# Designing a minibinder for a bacterial RES domain-containing protein

The target is a bacterial RES domain-containing protein.

Target sequence: MRLYRICPERYLEDYSGRGASYRDGARWNSAGHPVLYFACSAATALLELANYLPSPRLVPADYRLGVYQLPDEIAQETLARAALPPDWAAYPYPEATRRKGDAWLKAGKHLILLVPSAAVPGGLDDIAVFNPAHPQSARIRLNKAYTDLYNARTFRGIGAEEK

Starting binder: DREYRAFVRYLRRKVRGLRRRQRRVRARGSGGAVQEELRKIRIEVKHPLRSARIVLAGATDPEITRQLLELIDEFERLV

The predicted pose of the binder on its target:
Amino acid sequence: MRLYRICPERYLEDYSGRGASYRDGARWNSAGHPVLYFACSAATALLELANYLPSPRLVPADYRLGVYQLPDEIAQETLARAALPPDWAAYPYPEATRRKGDAWLKAGKHLILLVPSAAVPGGLDDIAVFNPAHPQSARIRLNKAYTDLYNARTFRGIGAEEK
Amino acid sequence: DREYRAFVRYLRRKVRGLRRRQRRVRARGSGGAVQEELRKIRIEVKHPLRSARIVLAGATDPEITRQLLELIDEFERLV
Repeated sequence: MRLYRICPERYLEDYSGRGASYRDGARWNSAGHPVLYFACSAATALLELANYLPSPRLVPADYRLGVYQLPDEIAQETLARAALPPDWAAYPYPEATRRKGDAWLKAGKHLILLVPSAAVPGGLDDIAVFNPAHPQSARIRLNKAYTDLYNARTFRGIGAEEK
Repeated sequence: DREYRAFVRYLRRKVRGLRRRQRRVRARGSGGAVQEELRKIRIEVKHPLRSARIVLAGATDPEITRQLLELIDEFERLV
């Protein structure tokens, strides 16, 4: 299974899950739960980061797209579409998605929970909620990292180069 | 430069708007509906706060850096 994560270079192999999502919470976790979020494609990772950036030119120079590998036999679960709360993609995040993620992390039965990305229309691509407390968490490997996250044409709408 | 300055202006508008909304909500009392609205505000504060921290990590202009740090402090006081 290949997974994708964008972070500063120094954190590419920091699997503690004590970064921004742990500190502040996210769609699938309340604050205080060690957790990592990976995308299931490079394109989805880029879209997820774009939620926080007004322009690709403001991406810090030390940011990398990490490509990770997990063995195919790791314990994983896919959240069934029928089990999605009706407002799962809403912002601010609904309590229902946070409760589901918190319960999943606490149960500790699986390393990976696959859920749809709210950054992709219709949830047509997934993100992976990664539980750093799961015994199989030690099996994740970083294969490669890339710079140049957005090409020069990304987000060149009218006014992007104007004063 | 220009994109950094535009982002700083955006953050100032955002923090002022969220601060006003938080004050209005708190003035209504402490019931369950108030607590739910405060929960939503906390989520809305944390998004631009994370954006500011990401952009700060790449900023090299001392004035932009100072303004981002001031804004981060202002957002943190709303959490």

All structures and binding effects here are computed rather than measured, so they may be mistaken.

## Design 1

We change binder lysine 40 to glutamate and serine 51 to alanine. Lys40 rests against target Pro92, while Ser51 touches target Tyr52 and hydrogen-bonds to its backbone. Will this bind worse than the starting design, our baseline?

Prediction: Yes, worse.

Ala51 still touches Tyr52 but has no hydroxyl for the hydrogen bond, and Glu40 only grazes Pro92. Either loss could be responsible.

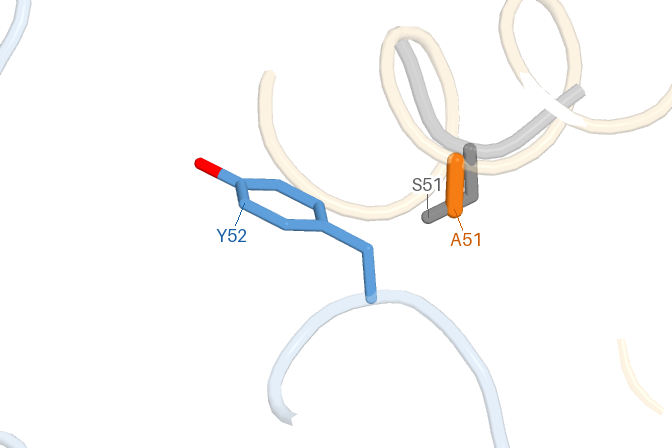
Serine 51 to alanine beside target Tyr52, with the old side chain gray, the new one orange and the target blue. In every panel, a dashed line is a polar contact in that particular model; the discussion ignores those that don't recur across predictions.

## Design 2

The mutations are arginine 5 to glutamate and lysine 46 to leucine. Arg5 has no stable target contact, while Lys46 touches target Asp24 and hydrogen-bonds to its backbone. If our budget covers only improved binders, does this one qualify?

Prediction: It qualifies; binding goes up. This becomes the baseline.

Leu46 stays against Asp24 without the hydrogen bond. A compact, helix-friendly side chain may be enough here, or Glu5 may help by easing repulsion in the binder's arginine-rich first helix.

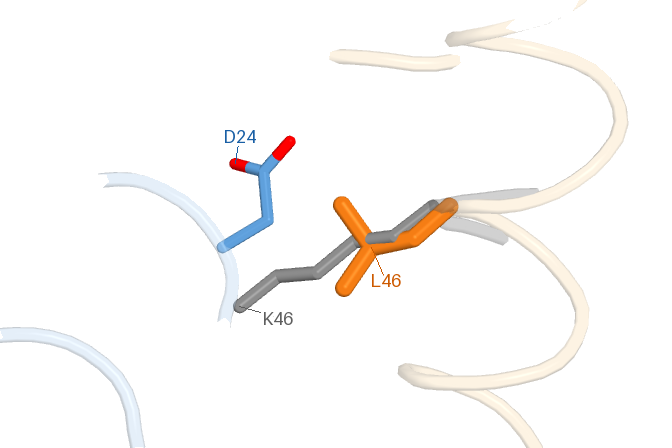
Lysine 46 to leucine beside target Asp24.

## Design 3

Next come valine 45 to isoleucine and alanine 57 to glutamate. Val45 has no regular target partner, and Ala57 touches target Pro60. Is binding gained or reduced?

Prediction: Gained. Both mutations join the baseline.

Glu57 keeps Pro60 and adds a salt bridge to target Arg10, which may outweigh repulsion from nearby target Asp62. Ile45 stays off the interface but could improve the binder's own packing.

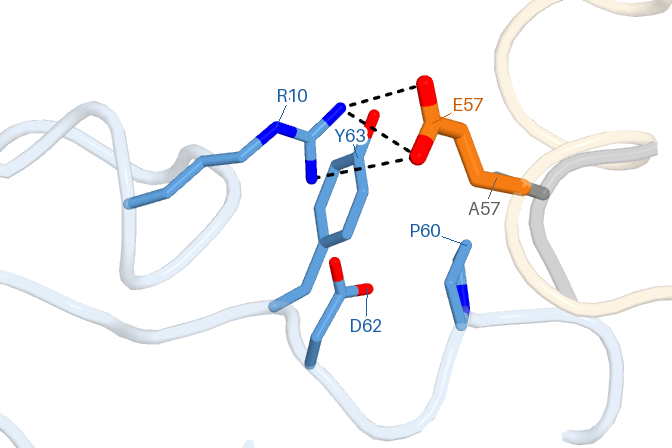
Alanine 57 to glutamate among target Arg10, Pro60, Asp62 and Tyr63.

## Design 4

We try glutamate 3 to aspartate and leucine 46 to phenylalanine. Glu3 hydrogen-bonds to target Ser55 and lies along target Arg57, forming a salt bridge; Leu46 touches target Asp24. Before we order it, does this bind better or worse than the baseline?

Prediction: Worse; binding drops.

Asp3 keeps both polar links but leans on target Leu58 instead of Arg57, and Phe46 still meets Asp24. The shorter acid or the bulkier ring may fit less comfortably.

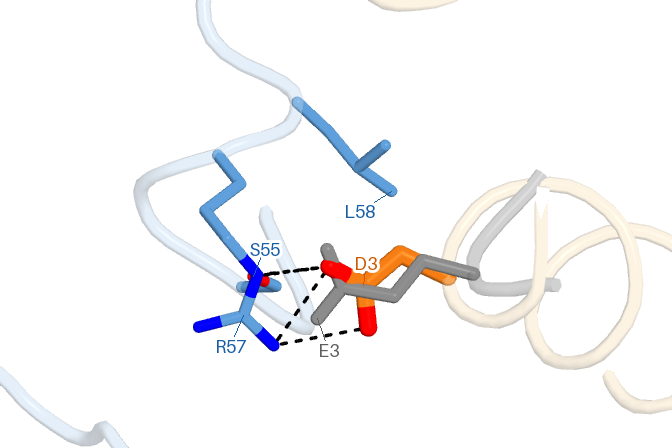
Glutamate 3 to aspartate near target Ser55, Arg57 and Leu58.

## Design 5

This design changes arginine 39 to histidine and glycine 58 to glutamine. Arg39 hydrogen-bonds to the backbone of target Tyr93 and forms a salt bridge with target Glu95; Gly58 just brushes target Pro60. Is it going to bind worse?

Prediction: Yes, worse.

His39 hydrogen-bonds to target Arg98 instead. Gln58 lies along target Leu58, Val59 and Pro60 and bonds to the backbone of Ala61. These gains apparently cannot repay the salt bridges lost at binder positions 39, 53 and 57.

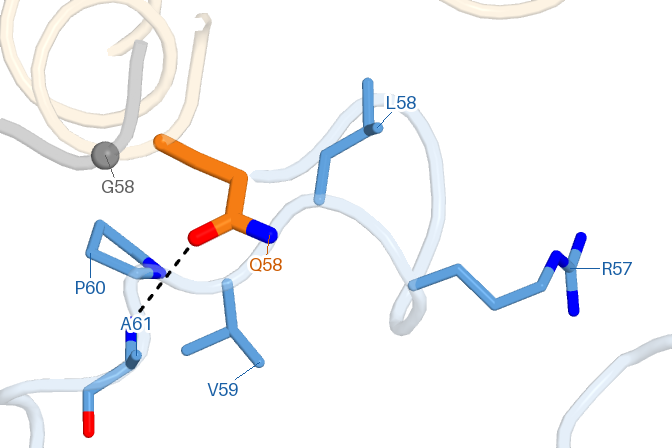
Glycine 58 to glutamine along target Arg57 through Ala61.

## Design 6

Now we change tyrosine 4 to arginine and glutamate 44 to methionine. The old residues touch target Leu58 and Pro92, respectively. Does this earn a place in a budget reserved for better binders?

Prediction: It doesn't; binding is flat, and the baseline stays.

Both replacements keep those contacts, plausibly through their long carbon chains. Extra packing elsewhere may offset the loss of binder Glu57's salt bridge.

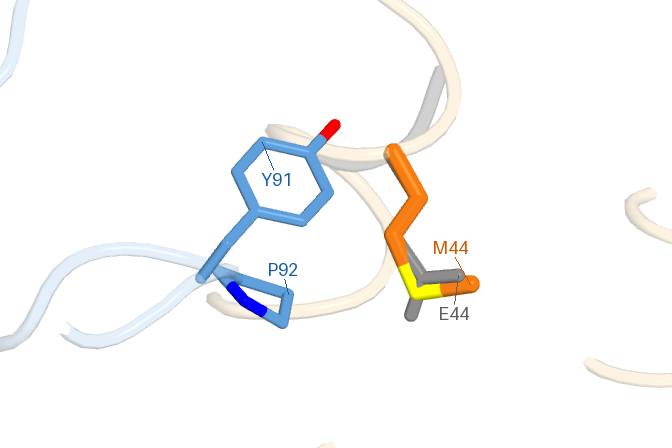
Glutamate 44 to methionine beside target Tyr91 and Pro92.

## Design 7

Four mutations arrive together: glutamate 3 to lysine, arginine 53 to lysine, isoleucine 54 to alanine and glutamate 76 to methionine. Glu3 and Arg53 form salt bridges with target Arg57 and Asp24, respectively. Ile54 nestles among target Tyr52, Pro60 and Tyr63, while Glu76 is off the interface. Do we gain binding or lose it?

Prediction: We lose a great deal.

The binder cannot be placed reliably, so its contacts are unknown. A positive charge near Arg57 and a cavity left by Ile54 are plausible causes.

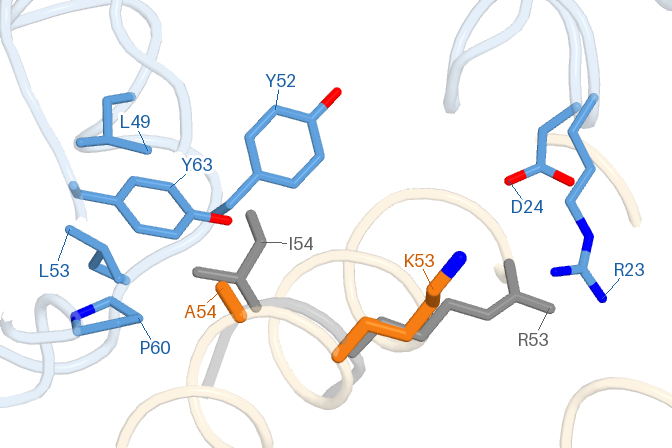
Isoleucine 54 to alanine and arginine 53 to lysine, overlaid on the baseline's pose near target Asp24, Tyr52, Pro60 and Tyr63.

## Design 8

Here glutamate 3 to aspartate accompanies glutamate 76 to alanine. Glu3 engages target Ser55 and Arg57; Glu76, on the third helix, has no lasting target contact. Would we be ordering a better or worse binder?

Prediction: Far worse; binding drops sharply.

No dependable binding arrangement emerges. Aspartate's shorter reach is a suspect, as in design 4, but Glu76 might also support the binder's fold.

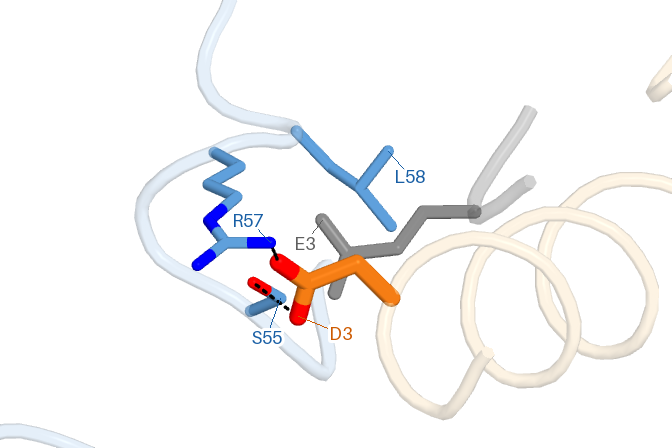
Glutamate 3 to aspartate with target Ser55, Arg57 and Leu58.

## Design 9

We change phenylalanine 7 to alanine and glutamate 57 to arginine. Phe7 covers target Pro54 and Leu58; Glu57 touches target Pro60 and pairs with Arg10. Will binding suffer?

Prediction: No, it is about equal. The baseline stays.

Ala7 retains only Pro54. Arg57 touches target Pro8, Pro60 and Tyr63 and forms a salt bridge with Asp62. With target Arg10 and Asp62 both close, either charge seems to get one attraction and one repulsion.

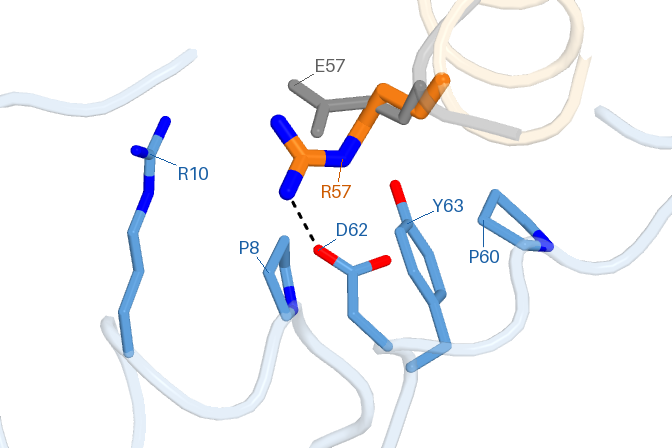
Glutamate 57 to arginine among target Pro8, Arg10, Pro60, Asp62 and Tyr63.

## Design 10

The mutations are leucine 46 to tyrosine and glutamate 76 to leucine. Of the old pair, only Leu46 consistently touches the target, at Asp24. If we pay only for improvements, does this qualify?

Prediction: It doesn't; binding goes down.

Tyr46 still touches Asp24 and Leu76 remains off the interface, so the contacts do not explain the drop.

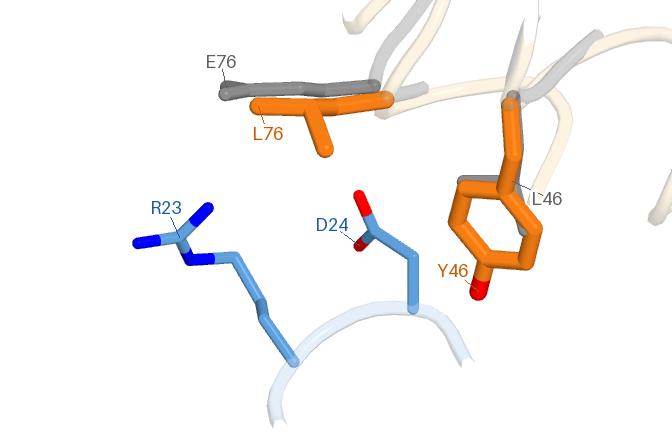
Leucine 46 to tyrosine and glutamate 76 to leucine, with target Arg23 and Asp24.

## Design 11

We try arginine 53 to valine and glutamate 57 to leucine. The old residues form salt bridges with target Asp24 and Arg10, respectively. Is binding gained or reduced?

Prediction: Greatly reduced.

The binder's position becomes too uncertain to read contacts from. Nonpolar side chains cannot form either bridge and may be poor neighbors for this charged surface.

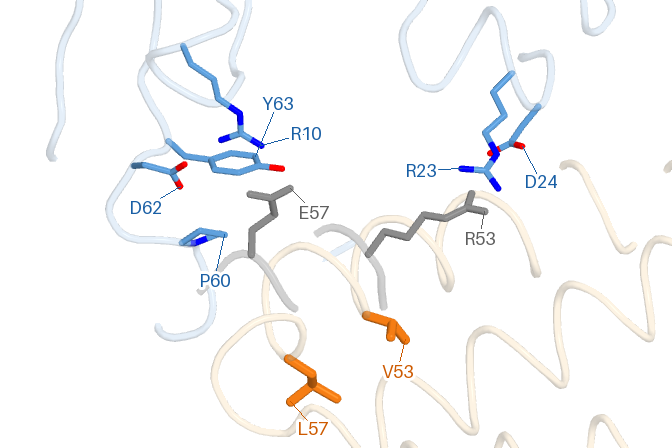
Arginine 53 to valine and glutamate 57 to leucine, overlaid on the baseline's pose near target Arg10, Arg23, Asp24 and Asp62.

## Design 12

This design combines alanine 6 to arginine, glutamate 44 to methionine, proline 48 to aspartate and phenylalanine 75 to tyrosine. Only Glu44 has a regular partner, target Pro92. If we order it, should we expect better or worse binding?

Prediction: Better; binding improves. All four mutations enter the baseline.

Met44 spans target Tyr91 and Pro92, Arg6 grazes target Gly159, and Asp48 and Tyr75 make no stable target contact. Binder Arg53 loses its salt bridge. Since Met44 brings no net gain in design 6, removing a helix-disrupting proline from the second helix is an appealing explanation, though no design isolates it.

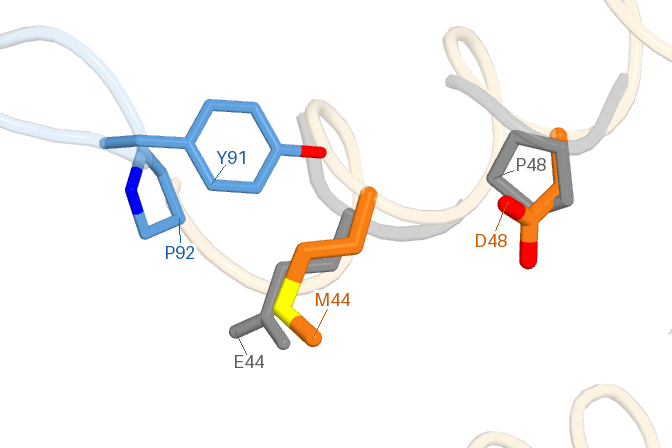
Glutamate 44 to methionine and proline 48 to aspartate, with target Tyr91 and Pro92.

## Design 13

Next are arginine 2 to glutamate and isoleucine 54 to tyrosine. Arg2 is off the interface, whereas Ile54 now fits among target Tyr52, Leu53, Pro60 and Tyr63. Will this bind worse?

Prediction: Yes, worse.

Glu2 finds no partner, and Tyr54 touches only the two target tyrosines. This hydrophobic patch probably suits a compact, branched side chain better than a long, flat ring.

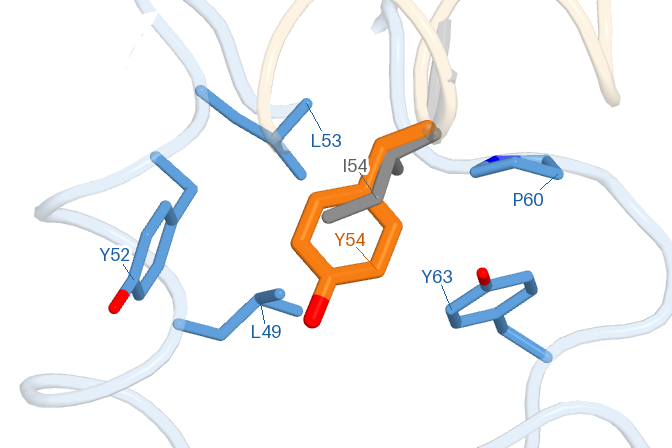
Isoleucine 54 to tyrosine among target Leu49, Tyr52, Leu53, Pro60 and Tyr63.

## Design 14

We change glutamate 3 to glutamine, phenylalanine 7 to tryptophan, arginine 39 to lysine and isoleucine 43 to threonine. Glu3 and Phe7 hold the target's Pro54–Leu58 stretch, while Arg39 and Ile43 hold its Pro92–Glu95 stretch. Does this make the cut on an improvements-only budget?

Prediction: It doesn't; binding falls.

Gln3 keeps only target Ser55, Trp7 keeps only target Pro54, and Lys39 scarcely reaches target Glu95. Thr43 preserves its packing and adds a hydrogen bond to target Arg98, probably too little to replace the salt bridges from Glu3 and Arg39.

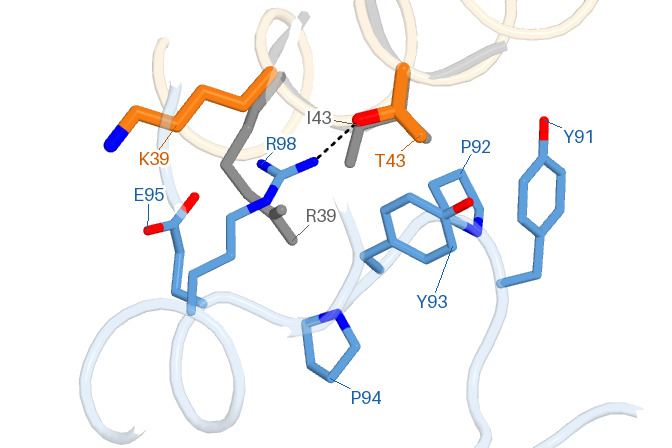
Isoleucine 43 to threonine and arginine 39 to lysine near target Tyr91 through Glu95 and Arg98.

## Design 15

Here arginine 39 to lysine comes with arginine 53 to tyrosine. Arg39 engages target Tyr93, Pro94 and Glu95, while Arg53 merely sits near the like-charged target Arg23. Does binding rise or fall?

Prediction: It falls steeply.

There is no trustworthy complex to inspect. Lysine may be unable to reproduce Arg39's several interactions, and Arg53 may matter more than its contacts suggest.

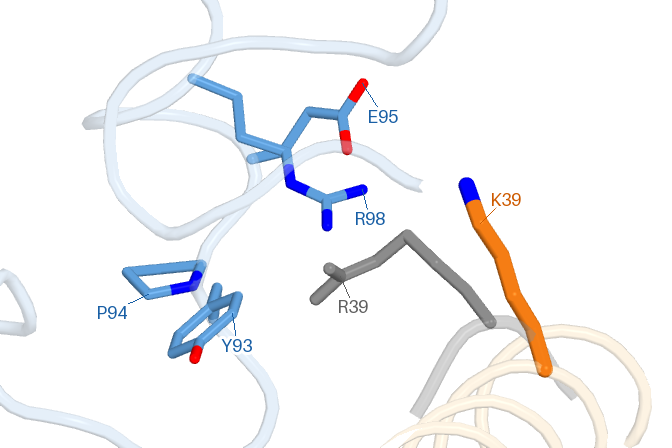
Arginine 39 to lysine with target Tyr93, Pro94, Glu95 and Arg98.

## Design 16

The mutations are phenylalanine 7 to histidine, leucine 46 to phenylalanine, arginine 50 to phenylalanine and arginine 53 to methionine. Phe7 touches target Pro54 and Leu58, Leu46 touches target Asp24, and Arg53 neighbors target Arg23. Arg50 lies against target Ala20 and Tyr52, hydrogen-bonding to the latter. Would ordering this get us a better or worse binder?

Prediction: A much worse one.

His7, Phe46 and Phe50 keep their packing partners, but the Tyr52 hydrogen bond disappears and Met53 has no stable contact. These modest changes do not fully explain so large a drop.

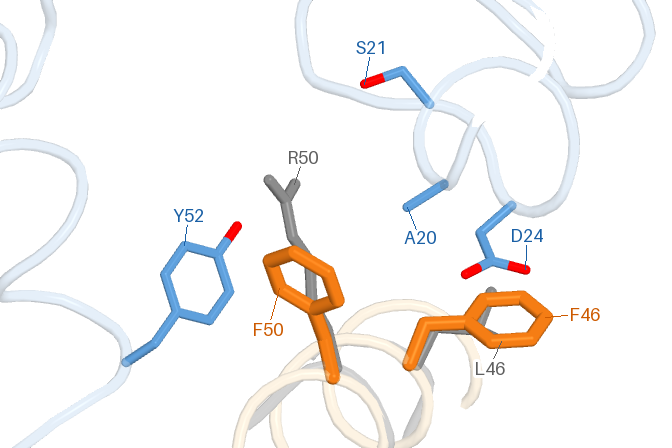
Arginine 50 to phenylalanine and leucine 46 to phenylalanine near target Ala20, Ser21, Asp24 and Tyr52.

## Design 17

We try isoleucine 43 to valine and glutamate 57 to arginine. Ile43 rests on target Pro92 and Tyr93; Glu57 touches target Pro60, close to Asp62. Is this going to bind worse?

Prediction: No, about equally. The baseline stays.

Val43 keeps both contacts. Arg57 touches target Pro8 and Pro60 and pairs with Asp62, but repulsion from target Arg10 may cancel the benefit.

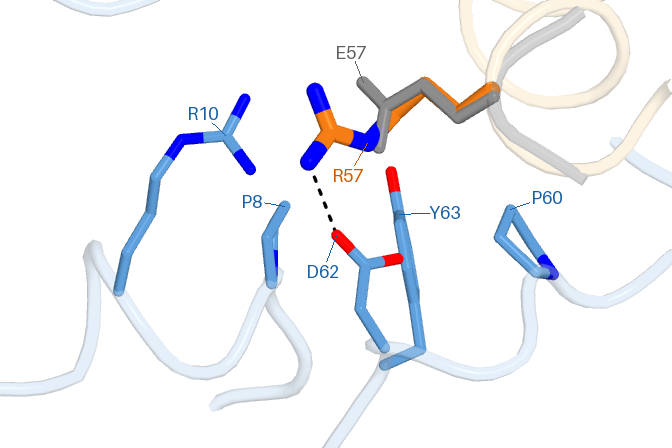
Glutamate 57 to arginine among target Pro8, Arg10, Pro60 and Asp62.

## Design 18

We change phenylalanine 7 to methionine and arginine 50 to lysine. Phe7 contacts target Pro54 and Leu58, and Arg50 contacts target Ala20 and Tyr52. With money only for stronger binders, does this qualify?

Prediction: It doesn't; binding is about the same, so neither mutation is kept.

Met7 preserves both contacts. Lys50 still touches Tyr52 but loses Ala20 and the Tyr52 hydrogen bond, suggesting that those two interactions are dispensable.

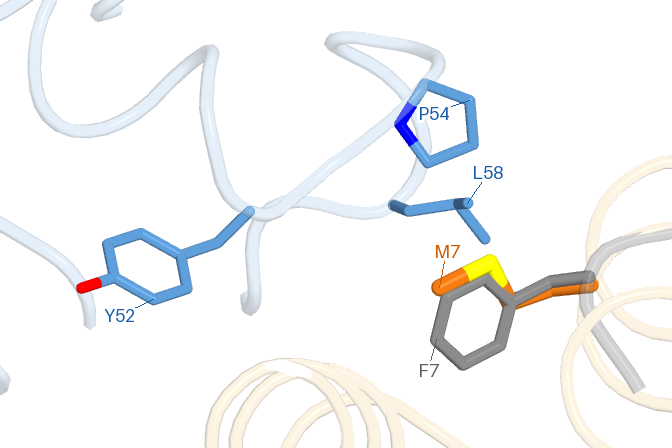
Phenylalanine 7 to methionine near target Tyr52, Pro54 and Leu58.

## What this target wants

Design 12 is the best overall, predicted to bind far better than the start. It carries the mutations from designs 2, 3 and 12.

Final sequence: DREYERFVRYLRRKVRGLRRRQRRVRARGSGGAVQEELRKIRIMILHDLRSARIVLEGATDPEITRQLLELIDEYERLV

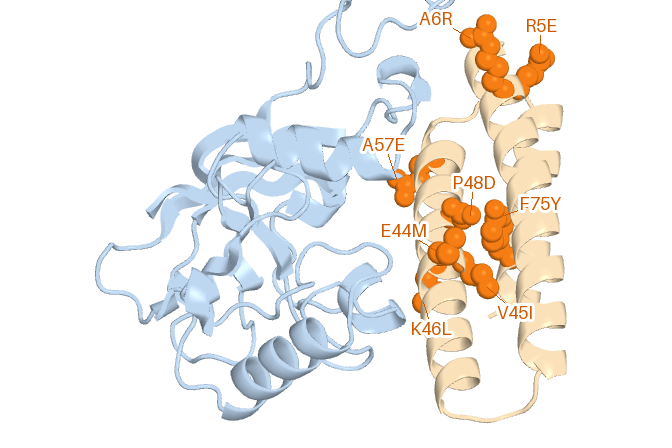
The final complex, with the target pale blue, the binder pale orange and side chains that differ from the start as orange spheres.

The binder's second helix carries most of the modelled interface. The predictions favor isoleucine at 54 for the hydrophobic patch around target Tyr52 and Pro60, and arginine at 39 for target Tyr93 and Glu95. They also favor moderately sized nonpolar residues at 43 and 44 against the target's Tyr91–Tyr93 loop, and leucine at 46. Binder His47, never varied, and Ser51 hydrogen-bond to the target backbone. On the first helix, glutamate at 3 is preferred for target Ser55 and Arg57.

The predictions are more forgiving at binder positions 4 and 7, and accept lysine at 50 and either charge at 57. They disfavor designs with aromatic rings at 46, alanine or tyrosine at 54, or replacements for binder Glu3, Arg39, Arg53 or Glu76, although the last two show no attractive target contact in the final complex. Because every design changes several residues at once, each of these preferences remains an inference.